A nanobody against a HigA2-like helix-turn-helix protein

This site asks a binder to cover nonpolar side chains while also satisfying the polar groups scattered among them. The target, a HigA2-like helix-turn-helix domain-containing protein from an unclassified Caudoviricetes virus, presents leucines, methionines and a phenylalanine alongside amides, carboxylates and exposed backbone. The binder is a nanobody of 118 residues.

Target sequence: MLKNDLVQFYKDLVEQNDMTYKELSDLAGLSQSQIANILKNDAKLVSIDKMESGLNKMGFGLQTTPYELGE

Starting nanobody: QVQLQESGGGLVQPGGSLRLSCAASGSGFKILGSGWYRQVPGKERELVATINSFGLTMFADSARGRFTISRGNAKNTVYLQMNNLKPEDTAVYYCWSLIDRTGIILTWGQGTQVTVSS

Co-folded model of the target and the binder:
Amino acid sequence: MLKNDLVQFYKDLVEQNDMTYKELSDLAGLSQSQIANILKNDAKLVSIDKMESGLNKMGFGLQTTPYELGE
Amino acid sequence: QVQLQESGGGLVQPGGSLRLSCAASGSGFKILGSGWYRQVPGKERELVATINSFGLTMFADSARGRFTISRGNAKNTVYLQMNNLKPEDTAVYYCWSLIDRTGIILTWGQGTQVTVSS
Repeated sequence: MLKNDLVQFYKDLVEQNDMTYKELSDLAGLSQSQIANILKNDAKLVSIDKMESGLNKMGFGLQTTPYELGE
Repeated sequence: QVQLQESGGGLVQPGGSLRLSCAASGSGFKILGSGWYRQVPGKERELVATINSFGLTMFADSARGRFTISRGNAKNTVYLQMNNLKPEDTAVYYCWSLIDRTGIILTWGQGTQVTVSS
């Protein structure tokens, strides 16, 4: 996935559920500073792999095929 | 609407064990992940353990090595096995589930009391 798509997905989870940063941090297995960076700074300091790992820990299946890299 | 019901709490002596259960009721949903938080009155809730639909688990440092988390055969029930319980484990334990139904919804149970006291 593109990084901007992942950022929006995390933002949508927060907005739909009124999640606190701590709750998202706990569920995704990311630090609260990483969550703040994703939500406030477009994930400039958090890798795509880290963001995908966080969603996978929450139970989302992600597609990481080569065709997504060639957008 | 999905509802979560906890059970298995109670009074236990230090060093004892309890198994908590959390059952999801309703239809037309998929559980992406589940787990447990606990709360001591006057303090923030803290994560205890998570398990996702792929079987991946995470534990808080306070629980690691003493607690295990698993899903039932039907996958609508999650269990928290708590061993070697300590007085500081005394809290209300809340189960939660992240559910895919008509959107992604984080749902909480009503809580079950665990008391560890001699």

Residues are numbered sequentially along each chain, with no antibody numbering scheme. All structures and outcomes here come from prediction, and real binding may differ.

In the starting model, the nanobody's CDR1 and CDR2 loops meet the target where a helix ending in N56, K57 and M58 runs into a loop at G59 and F60. CDR3 reaches from target F60 to L13, N17, M19 and L27, while the framework lies against target D26. Each candidate is compared with the baseline, the best design so far.

1. The mutation N52D alters a CDR2 asparagine that hydrogen-bonds to the backbone of target N56 and K57 and rests against K57 and G59. Computed binding goes down sharply, and the candidate has no reliable pose. The end of a helix typically exposes carbonyl oxygens, which need a hydrogen-bond donor. Aspartate has nearly the shape of asparagine but cannot donate, so it probably brings a negative charge up to these oxygens with nothing in return.

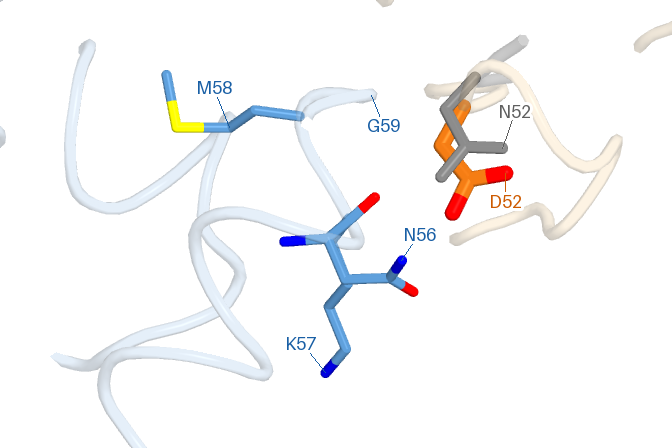
N52D overlaid on the baseline pose near target N56, K57, M58 and G59, with the old side chain gray, the new one orange and the target's residues blue. The close-ups each come from a single predicted structure, whose polar contacts are dashed; the text counts only contacts that most of the models share.

2. In CDR1, L32S replaces a leucine that lies against target G59 and F60. The candidate comes out far behind in the prediction, which finds no convincing placement for it. Serine is short and polar, and it likely leaves uncovered the nonpolar surface that leucine buries.

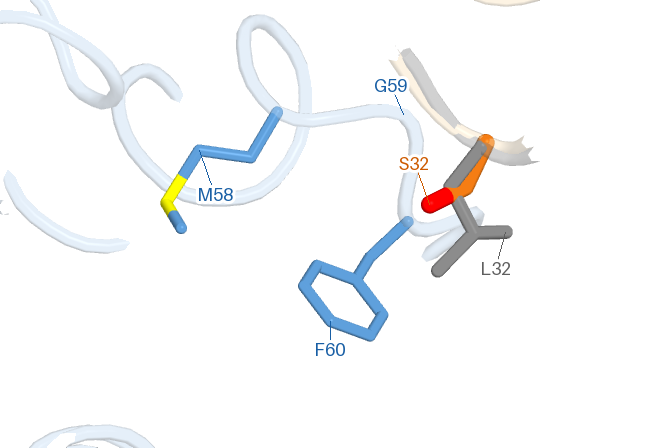
L32S overlaid on the baseline pose beside target M58, G59 and F60.

3. L32D/I104M changes the same leucine together with a CDR3 isoleucine, which touches target L13 and F60 and hydrogen-bonds through backbone to N17. This is a much poorer predicted binder, with no dependable pose. A carboxylate is plausibly an unsuitable neighbour for the phenylalanine ring, but either mutation could be responsible.

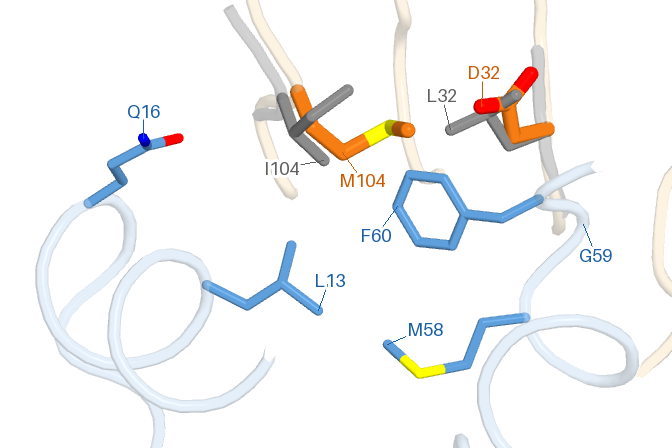
L32D/I104M overlaid on the baseline pose among target L13, Q16, M58, G59 and F60.

4. I104M now appears alone, at the position that bridges target L13 and F60. It scores far below the baseline, and the model again cannot settle on a complex. This mutation is therefore enough to account for the previous result. Methionine is also hydrophobic, so the difficulty is probably shape: a long, flexible chain may fill this space less well than compact, β-branched isoleucine.

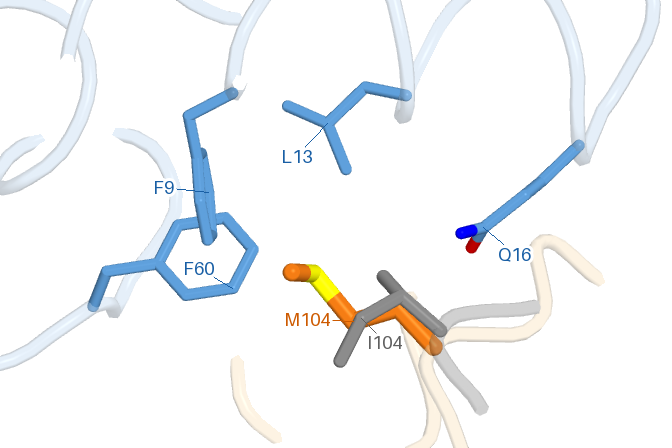
I104M overlaid on the baseline pose near target F9, L13, Q16 and F60.

5. L32Y/L98K replaces two leucines that contact target F60, the first also touching G59 and the second, in CDR3, also touching target M58. The modelled interface deteriorates severely, leaving no trustworthy pose. Tyrosine may crowd the loop, and lysine may bury a charge against nonpolar side chains, but their effects cannot be separated.

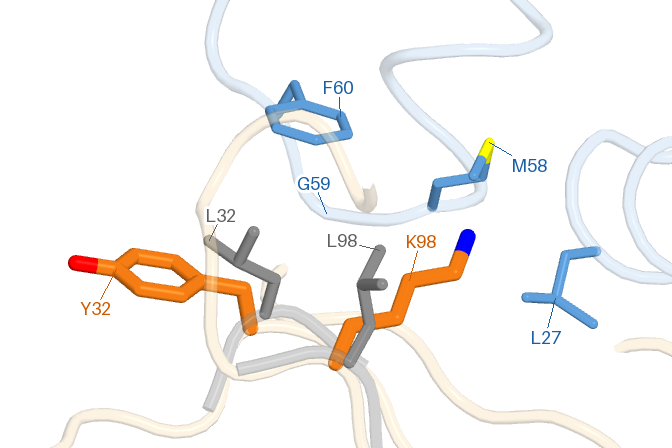
L32Y/L98K overlaid on the baseline pose near target L27, M58, G59 and F60.

6. L106W alters a CDR3 leucine that sits against target N17 and M19 and makes a backbone hydrogen bond to N17. Computed binding goes up, and this candidate becomes the baseline. Tryptophan keeps those contacts and extends to target E23 and L27. The broad indole ring probably covers surface beyond the reach of leucine, enough to outweigh the loss of a backbone hydrogen bond between framework R45 and target K22.

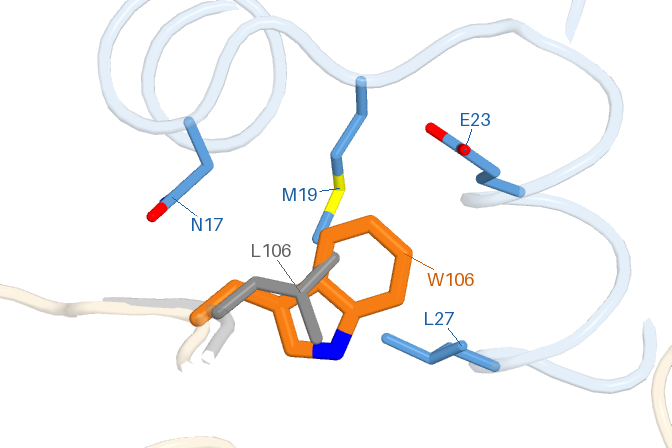
L106W with target N17, M19, E23 and L27.

7. L56I/I104V combines a mutation of a CDR2 leucine that only grazes target N56 with a shortening of the isoleucine on target L13 and F60. The candidate comes out far behind in the prediction. The pose shifts, neither new residue holds a steady contact, and nanobody L98 loses target F60. Valine keeps the β-branch but has one carbon fewer, which may loosen the nonpolar cluster, although L56I could also contribute.

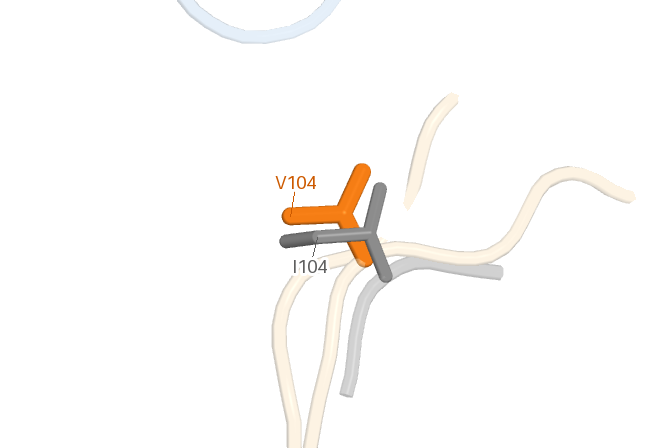
I104V, with the earlier binder overlaid on the candidate's pose.

8. N52F/I104N exchanges chemical character at two positions: the amide bonded to the backbone of target N56 and K57 becomes aromatic, and the isoleucine on target L13 and F60 becomes an amide. Computed binding falls steeply, and no credible pose emerges. Phenylalanine has no side-chain donor and asparagine offers little nonpolar surface, so either could be at fault.

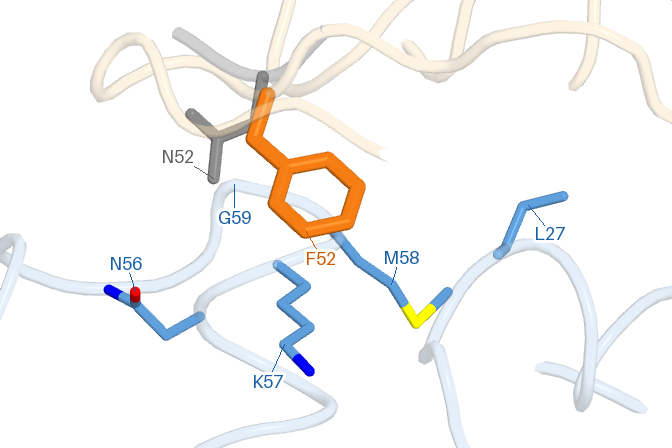
N52F overlaid on the baseline pose near target L27, N56, K57, M58 and G59.

9. L32F/W106Q changes the leucine on target G59 and F60 and the tryptophan spanning target N17, M19, E23 and L27. The result is a much poorer predicted binder that adopts a different pose. F32 merely brushes target M58 and G59, while Q106 ends up in faint contact with target G61, Q63 and E68. Removing the indole may release one side of the interface and the added ring may disturb the other, but neither is tested alone.

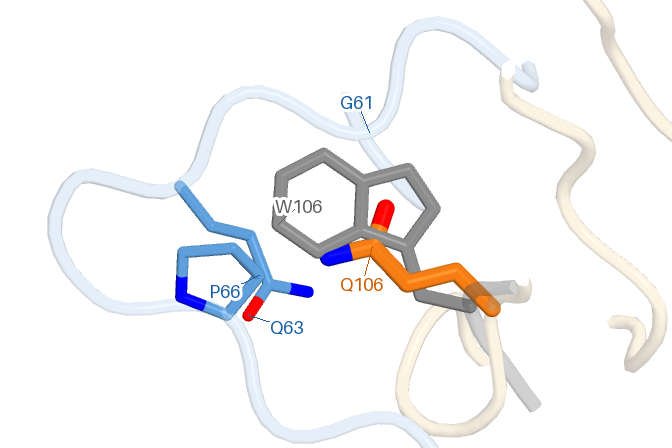
W106Q near target G61, Q63 and P66, with the earlier binder overlaid on the candidate's pose.

10. S53N lengthens a CDR2 serine that makes only glancing contact with target G59. The candidate scores level with the baseline and is not kept. Asparagine lies against G59 and hydrogen-bonds to its backbone. The new bond may do little more than replace one that water would otherwise supply.

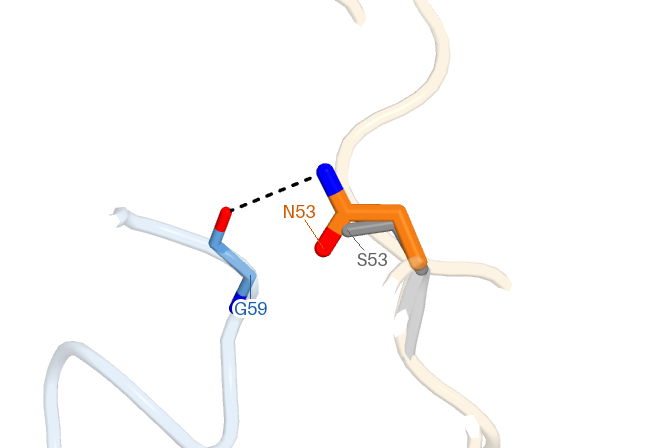
S53N beside target G59.

11. W106M puts a flexible chain in place of the ring that touches target N17, M19, E23 and L27. Computed binding goes down, and tryptophan stays. Methionine preserves the backbone hydrogen bond and the contacts with N17, M19 and L27, but misses E23. The original leucine also falls short of E23, which suggests that the breadth of the ring matters here as well as its hydrophobicity.

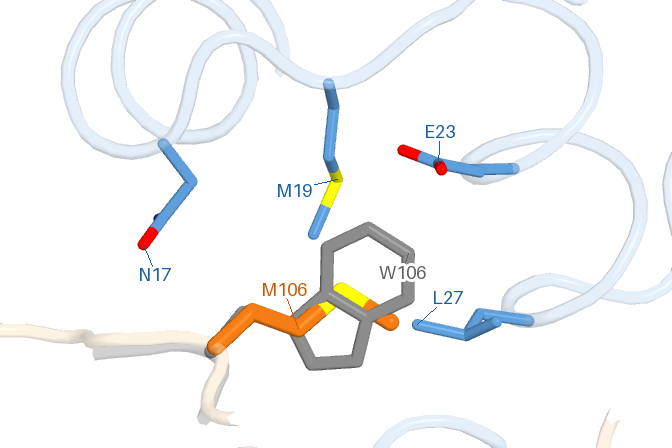
W106M with target N17, M19, E23 and L27.

12. S53N/L56N places asparagines at two CDR2 positions that have only slight contact with the target, the serine at G59 and the leucine at target N56. The modelled interface improves, and both mutations enter the baseline. Nanobody N53 hydrogen-bonds to the backbone of G59, while nanobody N56 still only skims target N56. Since S53N alone is neutral, the gain seems to need L56N, by itself or in combination. The contacts do not explain it, though a polar side chain may suit this largely uncovered position.

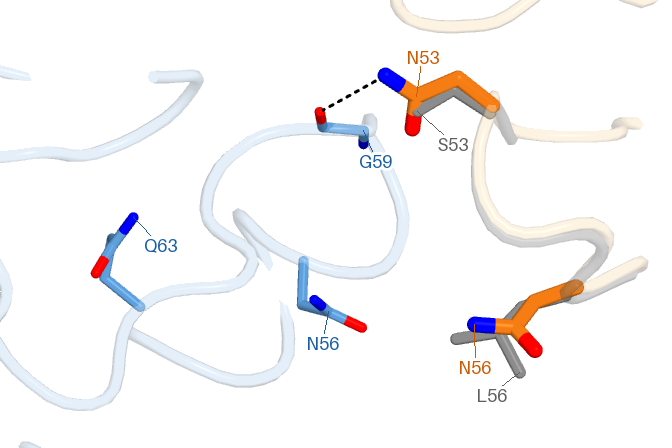
S53N/L56N near target N56, G59 and Q63.

13. K30S/G103R alters one residue in CDR1 and one in CDR3, neither in steady contact with the target. Computed binding is essentially unchanged, and the baseline stands. S30 remains out of contact, and R103 lightly touches target Q16 and N17. Both positions appear too peripheral for these mutations to matter much.

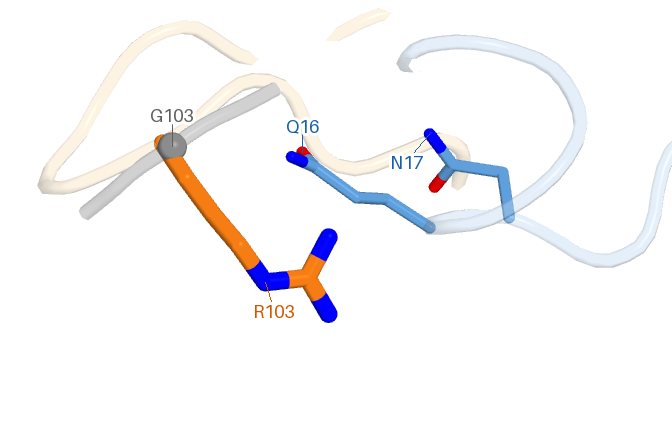
G103R near target Q16 and N17.

14. I99V trims a CDR3 isoleucine that has no consistent contact with the target. The prediction puts the candidate about even with the baseline, so it is not adopted. Valine makes no steady contact either, and losing a carbon away from the interface presumably costs little.

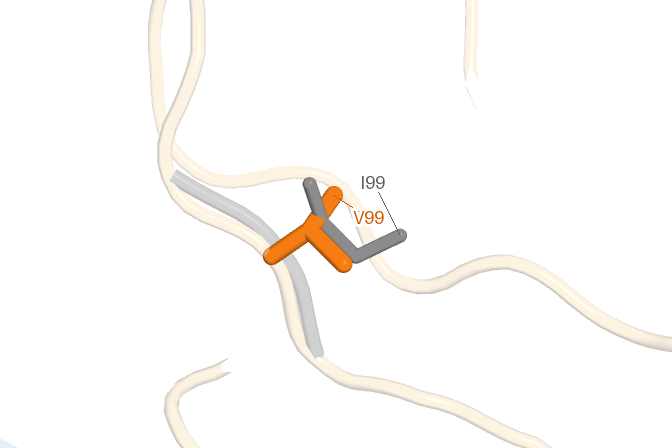
I99V in the nanobody's CDR3.

15. L98Y enlarges the CDR3 leucine that rests on target M58 and F60. It scores far below the baseline and yields no reliable complex. The space probably cannot accommodate a rigid ring or satisfy its hydroxyl. Together with the earlier candidate containing L98K, this suggests a need for a nonpolar side chain of moderate size.

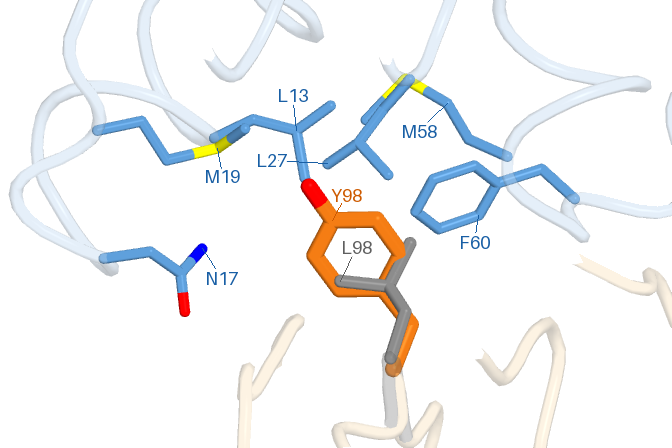
L98Y overlaid on the baseline pose among target L13, N17, M19, L27, M58 and F60.

16. F54T removes a CDR2 ring that, in the current baseline, lies across target N56, G59, F60 and L62. Computed binding holds about steady, and the mutation is not carried forward. Threonine has no lasting contact with the target, and nanobody N52 also loses its hydrogen bond and packing with target K57. The contacts do not explain why these losses cost so little, and they show that a residue can touch much of a site without being essential to the prediction.

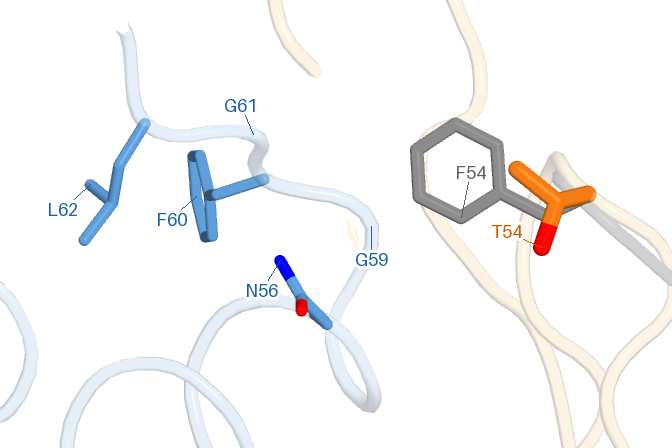
F54T near target N56, G59, F60, G61 and L62.

17. L32I/I104L swaps isomers at the two positions that touch target G59 and F60 and target L13 and F60, respectively. The candidate comes out far behind in the prediction. Both new residues keep the same partners, including the backbone hydrogen bond to target N17, and the only contact lost is the packing of nanobody N52 on target K57. That hardly accounts for so large a drop. Moving a branch point may spoil the close fit around F60, but the pair does not reveal which mutation is responsible.

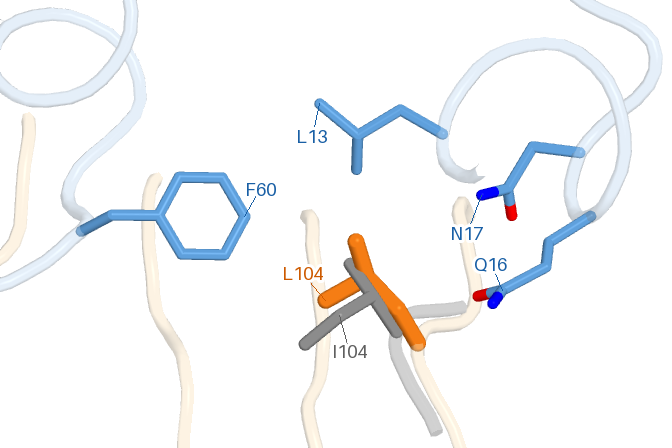
I104L with target L13, Q16, N17 and F60.

The best design is candidate 12, which carries S53N/L56N/L106W. It is a better predicted binder than the starting nanobody, and its interface is modelled with moderate confidence.

Final nanobody: QVQLQESGGGLVQPGGSLRLSCAASGSGFKILGSGWYRQVPGKERELVATINNFGNTMFADSARGRFTISRGNAKNTVYLQMNNLKPEDTAVYYCWSLIDRTGIIWTWGQGTQVTVSS

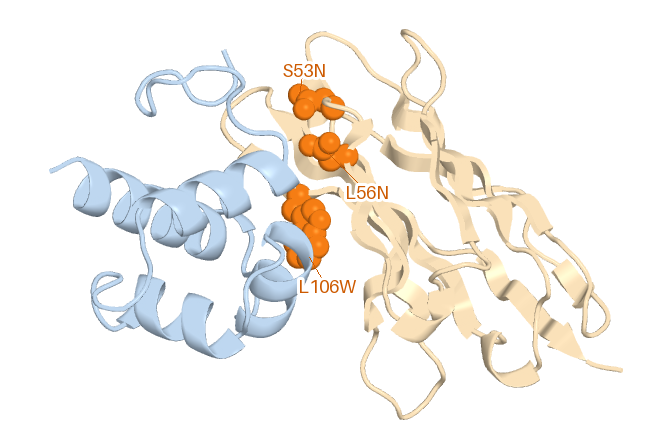
The whole final complex, with the target pale blue, the nanobody pale orange and the side chains that differ from the start shown as orange spheres.

The predictions favor a closely fitted aliphatic cluster around target F60, made of leucines at nanobody positions 32 and 98 and isoleucine at 104. Every candidate that alters this cluster does much worse in the model. The clearest cases are the single mutations L32S, L98Y and I104M, which argue against making it more polar, bulkier or more flexible. At nanobody position 106, the predictions favor a broad aromatic ring that spans target N17, M19, E23 and L27, in preference to leucine or methionine.

Near the backbone of target N56 and K57, the model favors a neutral hydrogen-bond donor at nanobody position 52 and disfavors a carboxylate. Asparagines at nanobody positions 53 and 56 help as a pair, whereas positions 30, 54, 99 and 103 tolerate the mutations tried without predicted gain. Nanobody Y37 and L47 on target D26, W96 on target L27, and M58 on target G29 and K57 complete the modelled interface, but they are never varied, so their requirements remain unknown.